Side-chain replacements in a minibinder against a sugar transaminase

An arginine in a surface loop of the target meets the starting binder in two ways, pairing its charge with an aspartate while lying against a tryptophan. The target is TDP-4-oxo-6-deoxy-D-glucose transaminase from Acetoanaerobium, and the site is a lysine-rich surface made mostly of loops and helices. The binder has 64 residues. All structures and binding effects here are model predictions, so experiments might show something different.

Target sequence: MEIPFHKEYHFEQELEYVKDAFDIGVTASDGKYTSKAKALLKDKFGFQEVYMTTSATHALEMAALILDFKQGDEVILASFNFPSAANCIVLRGATPVFVDLDPKTMNISPKEIEKNISSKTKAIIVMHYAGIACDMDKIMEISKKYKLPVIEDAAQALGSKFYDKNLGSMGDMACISFHSTKNVIAGEAGCLIINRKDKEWLKKAEIIRQKGTNRQDLINGKVSKYEWVDQGSSYCPSEILMAVLCSQLENFDRINSNRKKLAGVYLERLNKKKYKNYFRPMILPEYANSNNHIFYIITKNKIIRDELQIFLKKHNIGSAFHFIPLHNSIMGKKYGFDCNKLKYTDNLSQRLLRLPLYNSISEKEINYVCDYIDNFVGEQIL

Starting binder sequence: MIEAWLMDSDGLVLYKVDLTEEELEEIRELYEDWSEDFKDYDDKTPVIFYFEVNGRFLEVRVKK

Folding the sequences together gives this model.
Amino acid sequence: MEIPFHKEYHFEQELEYVKDAFDIGVTASDGKYTSKAKALLKDKFGFQEVYMTTSATHALEMAALILDFKQGDEVILASFNFPSAANCIVLRGATPVFVDLDPKTMNISPKEIEKNISSKTKAIIVMHYAGIACDMDKIMEISKKYKLPVIEDAAQALGSKFYDKNLGSMGDMACISFHSTKNVIAGEAGCLIINRKDKEWLKKAEIIRQKGTNRQDLINGKVSKYEWVDQGSSYCPSEILMAVLCSQLENFDRINSNRKKLAGVYLERLNKKKYKNYFRPMILPEYANSNNHIFYIITKNKIIRDELQIFLKKHNIGSAFHFIPLHNSIMGKKYGFDCNKLKYTDNLSQRLLRLPLYNSISEKEINYVCDYIDNFVGEQIL
Amino acid sequence: MIEAWLMDSDGLVLYKVDLTEEELEEIRELYEDWSEDFKDYDDKTPVIFYFEVNGRFLEVRVKK
């Protein structure tokens, strides 16, 4: 049996929607399927203002432009993170300030955010790792206390909740990814969400997304002439990818329910006392309702993590560690970020192993993965 | 403090489950093993463990 770490899943309706986009003859941006995708996202998840983008990376770049990050500004984020979160800061000439984790969730620690706020702090970026909510009550309390905008990096988190609230709906801004590795996919797509009723932010978002032009005002009849009016880029996704996304979004409840069942099989098999000297599965705080984007284990040490990954690969089972912490990366060291000790980040990132979990994996395949994990533990005992 | 709730496959709480003392002790031992990484982290947020039971979920909430 061969079990890859990840596998895309596509619905036949996707091709019907793509064909319709071709028949309409509008394949660039901002047509029927962009409008439909925005409506589905607002309807299903209660998001306020949604701007479809070419990626979550580009949504973060838009957020940095809207908030006008610049030299002398600091932005707080976790070091256990995807590079795009730091890149949106450094591309603007601003400085990332890396802080440590809550060791239960691998998410940014609210206490560490507050300890690292300075007069230079411009914003806080919080990534919901694995689709597990950050403690958004504490984070938004800090936001209010210090008058700092919060960006939710919800790239992994579509359909996850903090209590009853959808992730991406609580920060001042948020991003979602529809990259081929996510639960709901369109190859390369994302969105920026703006939850604050700020007319300047909304106007900037329209202009920045459309190459720094007044295109939306021209379409709406507010100006008579198409013109370059500010900075921006080509952040608008194709109608072809939006057609794919619409089909995926219409199937969200089926995807979400199936992933919950599959993650449950891992939890039932792997939360046993016999593994106590080898690993533990991921755990959730009471406020988190996960979309089950990732299932991971934390091994007793790095050696076990690496040996288990090699053992699984020998038996045709894909698994993966995750982020090299940004402060320890080549770029992080080049910029001098390596000078800080981030206790939980440094320790736990080396002990994390992601197991295969994707829309089309079967319970039989998950049990096969768990059987080999059990064999690995049994061989170590003997 | 350990409380357990049976939930359907969609996450709807069906009813509270009374665990035996043996079951409670097994959960305490499992929690101790799982919590080693955060024992020095001052945070009182309860932790939820999920166990799949015949197509349903047993939600076990642990508060230290």
């Amino acid at each position: 049996m061969e079990i890859p770490f990840h596998k895309e899943y596509h619905f036949e309706q996707e091709l019907e929607y793509v064909k319709d986009a071709f028949d309409i003859g509008v394949t660039a941006s901002d047509g029927k399927y962009t409008s439909k995708a925005k409506a589905l996202l607002k309807d299903k998840f209660g998001f306020q203002e949604v701007y479809m983008t070419t990626s979550a990376t580009h949504a973060l770049e838009m957020a940095a432009l809207i908030l006008d990050f610049k030299q002398g500004d600091e932005v707080i984020l976790a070091s256990f993170n995807f590079p795009s979160a730091a890149n949106c800061i450094v591309l603007r000439g601003a400085t990332p300030v890396f802080v440590d984790l809550d060791p239960k969730t691998m998410n940014i620690s609210p206490k560490e955010i507050e300890k690292n706020i300075s007069s230079k702090t411009k914003a806080i970026i919080v990534m919901h790792y694995a689709g597990i909510a950050c403690d958004m009550d504490k984070i938004m309390e800090i936001s209010k206390k210090y008058k700092l905008p919060v960006i939710e990096d919800a790239a992994q988190a579509l359909g996850s909740k903090f209590y009853d609230k959808n992730l991406g709906s609580m920060g001042d801004m948020a991003c979602i990814s529809f990259h081929s590795t996510k639960n709901v996919i369109a190859g390369e797509a994302g969105c920026l969400i703006i939850n604050r009723k700020d007319k300047e932010w909304l106007k900037k978002a329209e202009i920045i997304r459309q190459k720094g032009t007044n295109r939306q005002d021209l379409i709406n009849g507010k100006v008579s002439k198409y013109e370059w009016v500010d900075q921006g880029s080509s952040y608008c996704p194709s109608e072809i990818l939006m057609a794919v996304l619409c089909s995926q979004l219409e199937n969200f409840d089926r995807i979400n329910s199936n992933r919950k069942k599959l993650a449950g099989v891992y939890l039932e098999r792997l939360n046993k006392k016999k593994y106590k000297n080898y690993f533990r599965p991921m755990i959730l705080p009471e406020y988190a309702n996960s979309n089950n984007h990732i299932f991971y284990i934390i091994t007793k040490n790095k050696i076990i993590r690496d040996e288990l990954q090699i053992f699984l690969k020998k038996h045709n089972i894909g698994s993966a560690f995750h982020f090299i912490p940004l402060h320890n990366s080549i770029m992080g060291k080049k910029y001098g970020f390596d000078c800080n000790k981030l206790k939980y980040t440094d320790n736990l990132s080396q002990r994390l192993l992601r197991l295969p979990l994707y829309n089309s994996i079967s319970e039989k395949e998950i049990n096969y993965v768990c059987d080999y994990i059990d064999n690995f533990v049994g061989e170590q005992i003997l | 403090m350990i409380e357990a709730w049976l939930m359907d496959s969609d996450g709807l709480v069906l009813y509270k489950v009374d665990l035996t003392e043996e079951e409670l002790e097994e959960i305490r031992e499992l929690y101790e093993d799982w919590s080693e990484d955060f024992k020095d982290y001052d945070d009182k947020t309860p932790v939820i463990f999920y166990f799949e039971v015949n197509g349903r979920f047993l939600e076990v909430r642990v508060k230290k």

Trial 1. D37N is expected to be a much weaker binder than the start. In a binder loop, D37 forms salt bridges with target R280 and R351 and rests against L348. With asparagine, the binder cannot be placed reliably. The amide is about the same size as the carboxylate, which suggests that the negative charge is what suits these arginines. D37 stays.

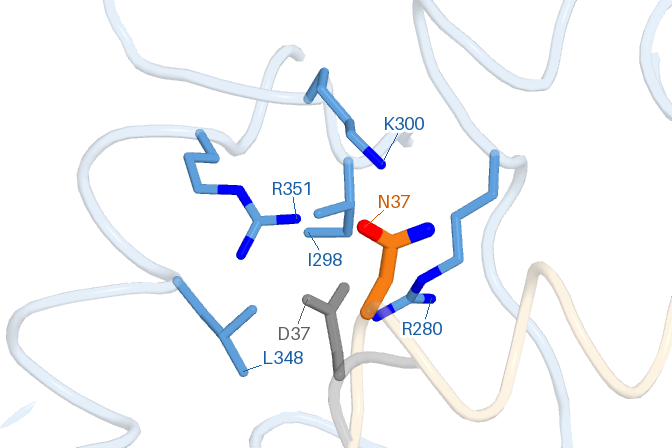
D37N overlaid on the earlier pose, with the old side chain gray, the new one orange, and target residues including R280, L348 and R351 blue. In every panel, a dashed line is a polar contact in that particular model; the discussion ignores those that don't recur across predictions.

Trial 2. W34V ranks far worse and is dropped. From the binder's first helix, W34 lies against target N271, R280, P281 and I283, with a backbone hydrogen bond to R280. The valine variant has no well-defined position on the target. A small branched side chain probably cannot cover the surface that the broad indole ring spans.

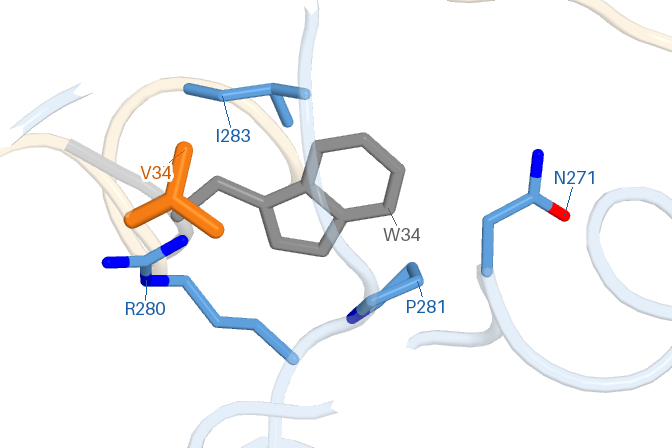
W34V overlaid on the earlier pose, with target N271, R280, P281 and I283.

Trial 3. With L30Q + Y41P, the modelled interaction gets much weaker. Binder L30, in the first helix, touches target N271, while the loop residue Y41 sits against target D102, P103 and Y344 and hydrogen bonds to S109. No dependable complex emerges for the variant. Proline removes the ring and hydroxyl and constrains the loop, making it a plausible culprit, but its effect cannot be separated from that of L30Q. Neither is kept.

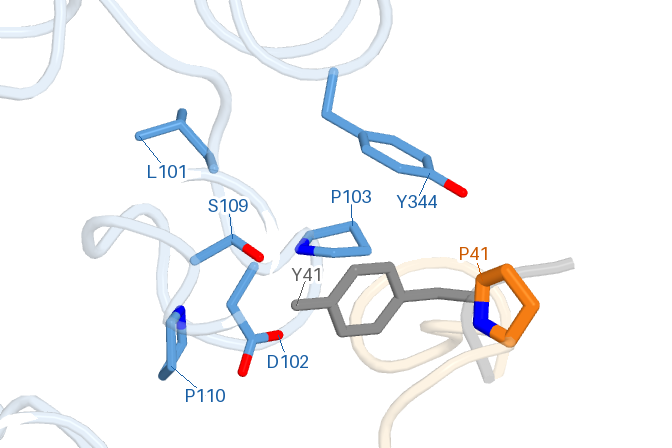
Y41P overlaid on the earlier pose, near target D102, P103, S109 and Y344.

Trial 4. P46S is predicted to be severely damaging. Binder P46, in the loop just before the third strand, rests on target E286, and their backbones share a hydrogen bond. With serine, the binder's placement becomes uncertain. Serine could make the same backbone bond, so the loss may reflect the proline ring's packing or its stiffening of the loop. Proline is retained.

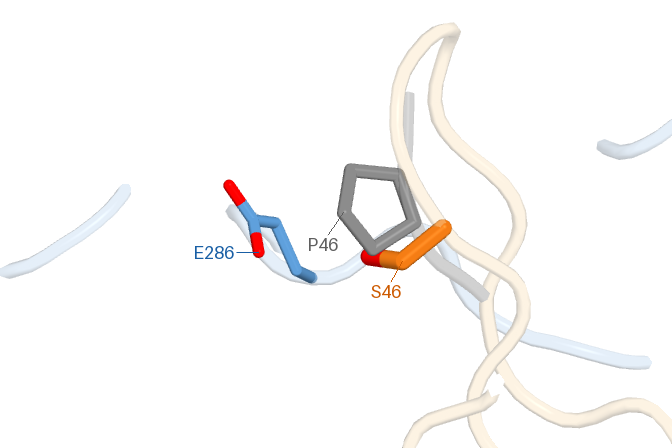
P46S overlaid on the earlier pose, beside target E286.

Trial 5. D37Y + Y50Q ranks far worse, leaving the start as the best design so far. Tyrosine puts a bulky neutral ring where binder D37 pairs with target R280 and R351. Binder Y50, on the third strand, only grazes target L267 and N271. The variant finds no convincing fit. Losing the charge could explain this, as in trial 1, though Y50Q may also contribute.

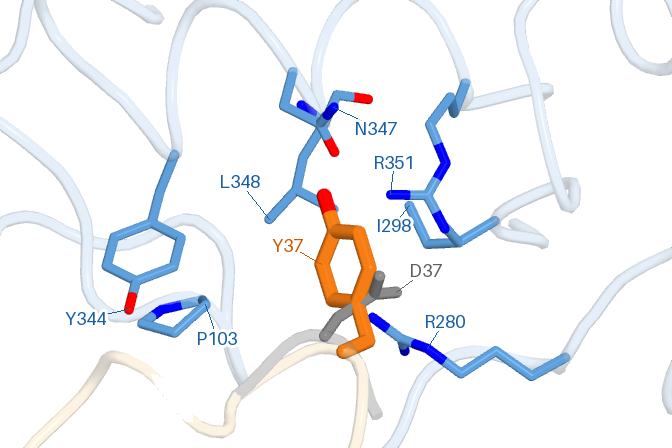
D37Y overlaid on the earlier pose, among target R280, Y344, L348 and R351.

Trial 6. D33S is expected to help, and the variant becomes the best design so far. In the binder's first helix, D33 lies against target K276 without forming a salt bridge. Serine instead hydrogen bonds to that lysine's backbone, so a small hydroxyl seems to fit this spot better than a carboxylate. The gain comes despite the loss of a salt bridge between binder R61 and target E286.

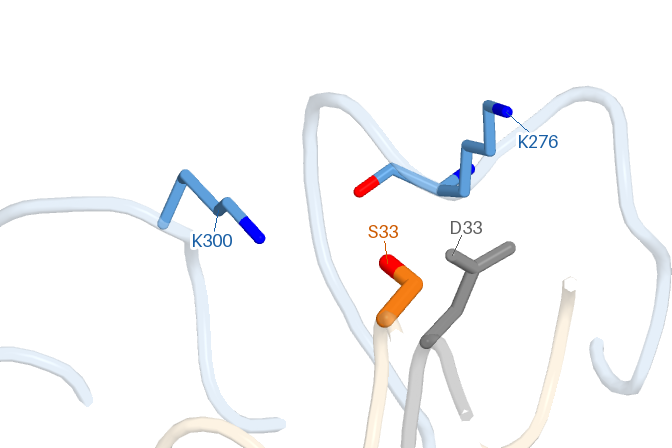
D33S with target K276 and K300.

Trial 7. Adding L12N gives what is expected to be a stronger binder, and the replacement is carried forward with D33S. L12, in a binder loop, has no lasting contact with the target, and asparagine only brushes target K260. A polar amide may suit this edge of the interface better than a hydrophobic leucine, but so faint a contact does little to explain the gain.

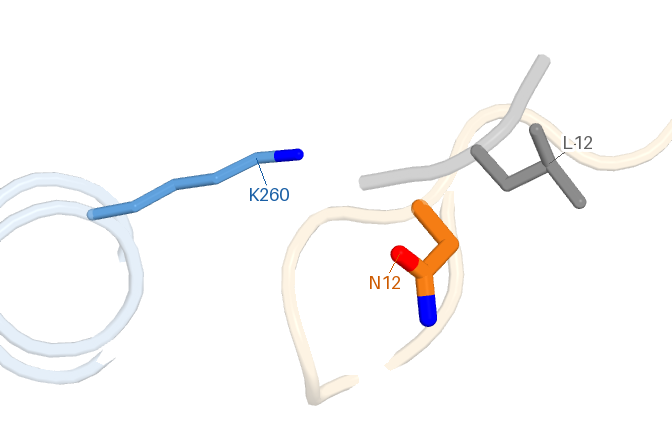
L12N beside target K260.

Trial 8. L30F + D37N ranks worse than the best design so far and is set aside. At binder position 30, contact moves from target K273 to K276. N37 hydrogen bonds to target R351, but the salt bridges to R280 and R351 are gone. The helix contacts also rearrange: binder W34 trades target N271 and P281 for Y278 and F279, S33 gains a backbone hydrogen bond to target K300, and E29 loses its salt bridge with target K273. The missing charge is again a likely cost, although here the binder can still be placed without it.

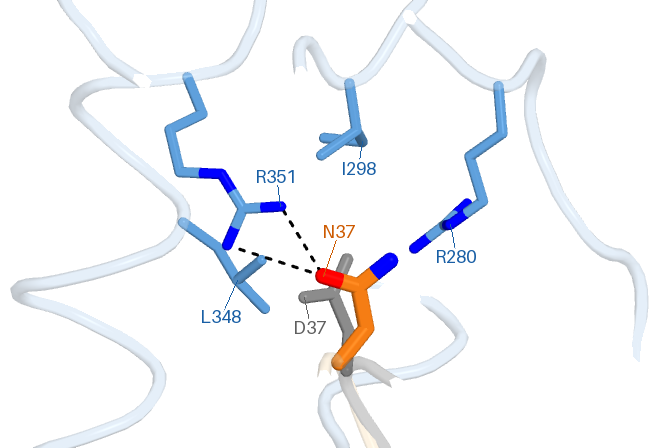
D37N with target R280, I298, L348 and R351.

Trial 9. V47W is expected to hurt badly. On the binder's third strand, V47 sits against target K104 and I283, and tryptophan touches the same residues. Elsewhere, binder S33 gains contact with target K276, and binder D40 forms a salt bridge with target K343. These contacts do not account for the drop, though the large ring may crowd a space suited to a smaller side chain. Valine stays.

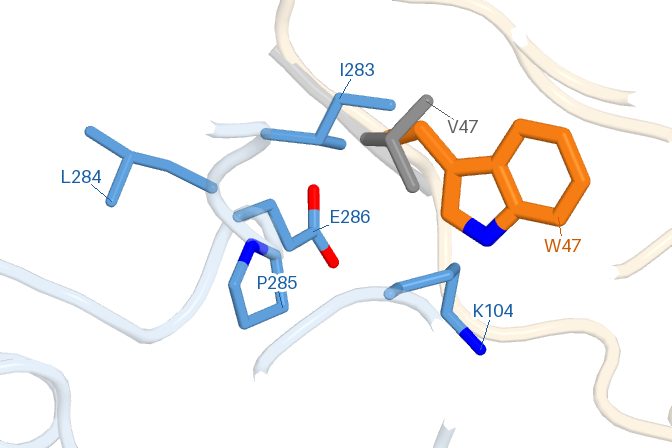
V47W with target K104 and the stretch from I283 to E286.

Trial 10. The modelled interaction gets far weaker with W34K, which is not kept. In the best design so far, binder W34 covers target N271, R280 and P281, whereas the lysine variant has no reliable placement. Lysine lacks the flat ring and would bring a positive charge close to R280. Together with W34V, this points to a need for a broad aromatic surface.

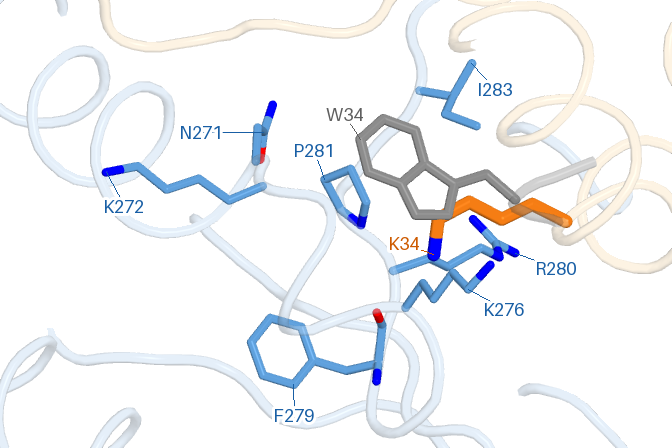
W34K overlaid on the earlier pose, near target N271, R280, P281 and I283.

Trial 11. Y50E + E52K is predicted to be highly damaging, and both third-strand residues stay as they are. Binder Y50 now rests on target L267 and makes a backbone hydrogen bond to N271. Binder E52 forms a salt bridge with target K272, though it also lies near the like-charged E268. The variant's bound arrangement is unresolved. Either the lost aromatic packing or a lysine facing K272 could be responsible.

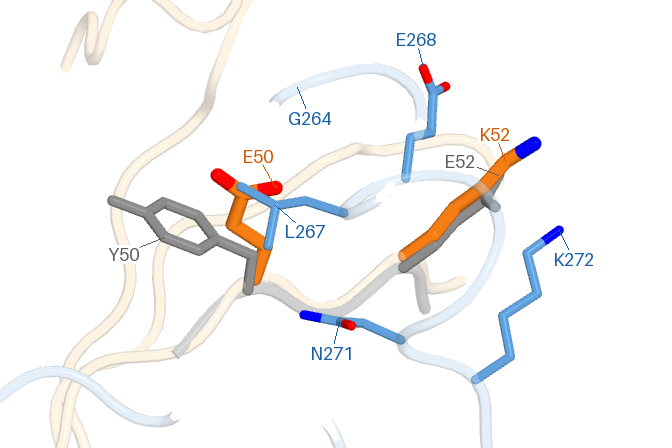
Y50E + E52K overlaid on the earlier pose, with target L267, E268, N271 and K272.

Trial 12. D40R ranks far worse and is discarded. D40, in a binder loop, makes only glancing contact with target Y344, yet the arginine variant yields no trustworthy complex. That contact alone does not explain the result. Since D40 reaches target K343 in trial 9, one possibility is that a long, positive side chain is repelled there.

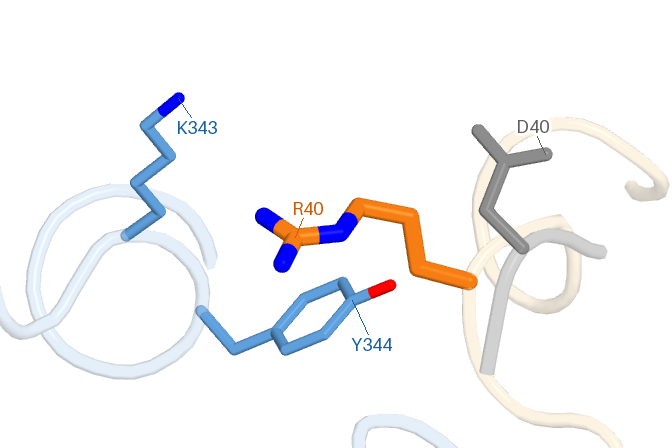
D40R with target K343 and Y344.

Trial 13. S9K + F51V is predicted to be advantageous, and both replacements join the best design so far. In a binder loop, S9 has no persistent target contact, and lysine just reaches target K261. On the third strand, F51 leans on target K272, whereas valine only skims N271. Binder E52 gains a backbone-to-backbone hydrogen bond with N271, while binder E29 loses its salt bridge with target K273. The smaller, strand-favoring valine may let the backbones approach, but neither replacement is tested alone.

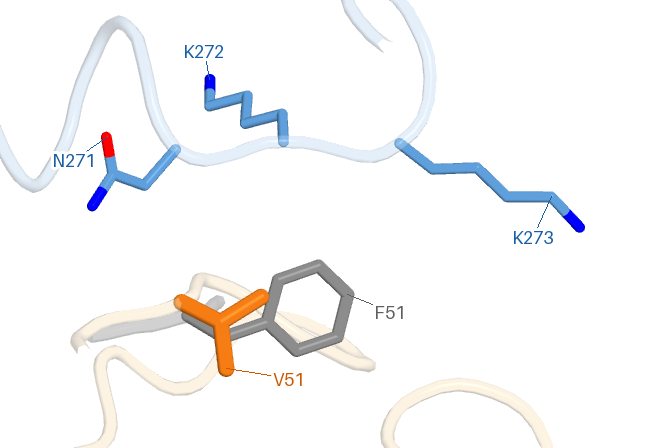
F51V with target N271, K272 and K273.

Trial 14. V47I is predicted to be tolerated, ranking about the same, so valine is retained. Isoleucine keeps the contacts with target K104 and I283 but not L284. Binder L30 shifts from target K273 to K272, D40 gains a salt bridge with target K343, and Y41 gains a backbone hydrogen bond to target Y344. In exchange, binder D37 loses packing against target R280, and E52 loses its backbone bond with target N271. The position appears to have room for an extra methyl group, though not for tryptophan.

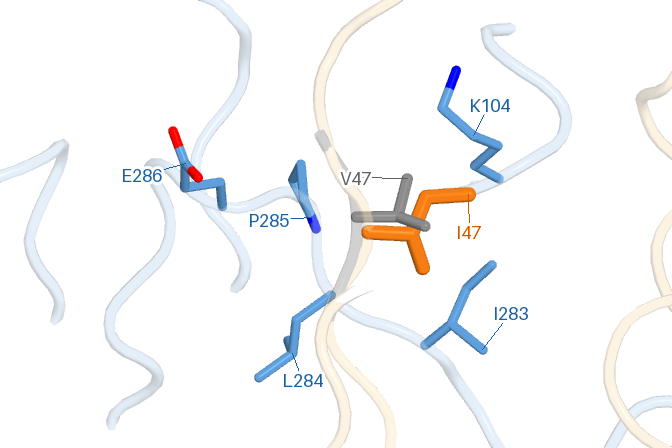
V47I with target K104 and the stretch from I283 to E286.

Trial 15. D42W + E52K is expected to be a much weaker binder and is not carried forward. In a binder loop, D42 holds target K111 through a salt bridge and a backbone hydrogen bond. Binder E52 bonds to the backbone of target N271 and lies against K272. The variant cannot be positioned with any certainty. Both replacements remove an acid beside a target lysine, which may be the cost. E52K also appears in trial 11, but never alone, so its share is unknown.

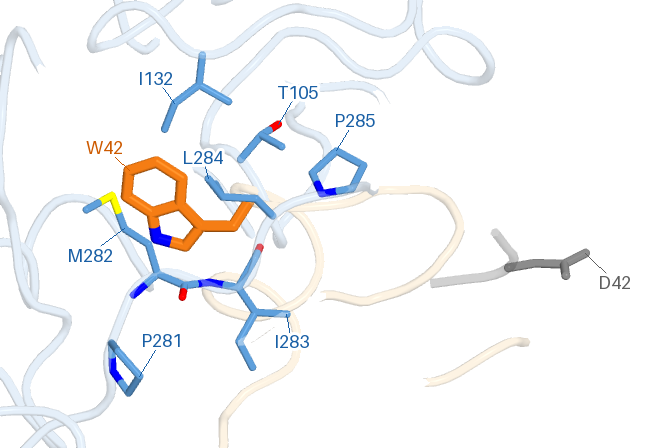
D42W overlaid on the earlier pose, with target T105, I132 and the stretch from P281 to P285.

The best design overall comes from trial 13 and carries S9K + L12N + D33S + F51V. It ranks far better than the start, and its interface is predicted with confidence. In this complex, binder N12 hydrogen bonds to target K260, and binder D10 forms a salt bridge with target K261.

Final binder sequence: MIEAWLMDKDGNVLYKVDLTEEELEEIRELYESWSEDFKDYDDKTPVIFYVEVNGRFLEVRVKK

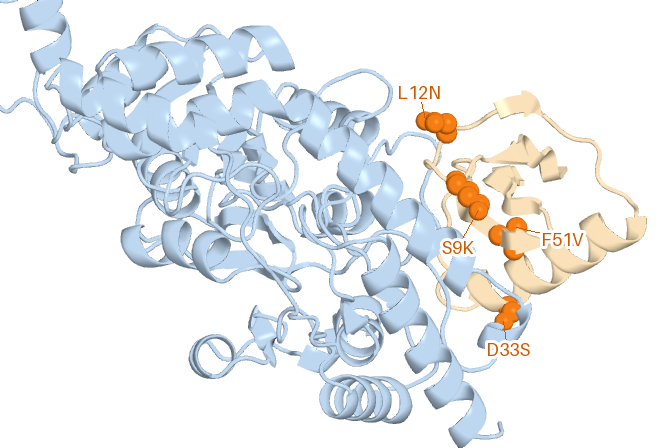
The final complex, with the target pale blue, the binder pale orange, and the side chains that differ from the start as orange spheres.

The predictions favor a binder that meets target R280 with a broad aromatic side chain at position 34 and a carboxylate at 37, which also reaches target R351. They favor proline at 46 and a compact, branched hydrophobic residue at 47, where the binder's backbone pairs with target L284 and E286. The loop between these anchors does best when it stays acidic, with aspartate preferred over arginine at 40. Binder Y41, D42, Y50 and E52 also look worth keeping, although the evidence for each comes from paired replacements.

Around this core, the predictions favor small polar side chains, serine at binder position 33 and asparagine at 12, along with lysine at 9 and valine at 51 taken together. They argue against removing the ring at 34, neutralizing 37, swapping the proline at 46 for serine, putting a bulky ring at 47, or exchanging acids for basic residues next to the target's lysines.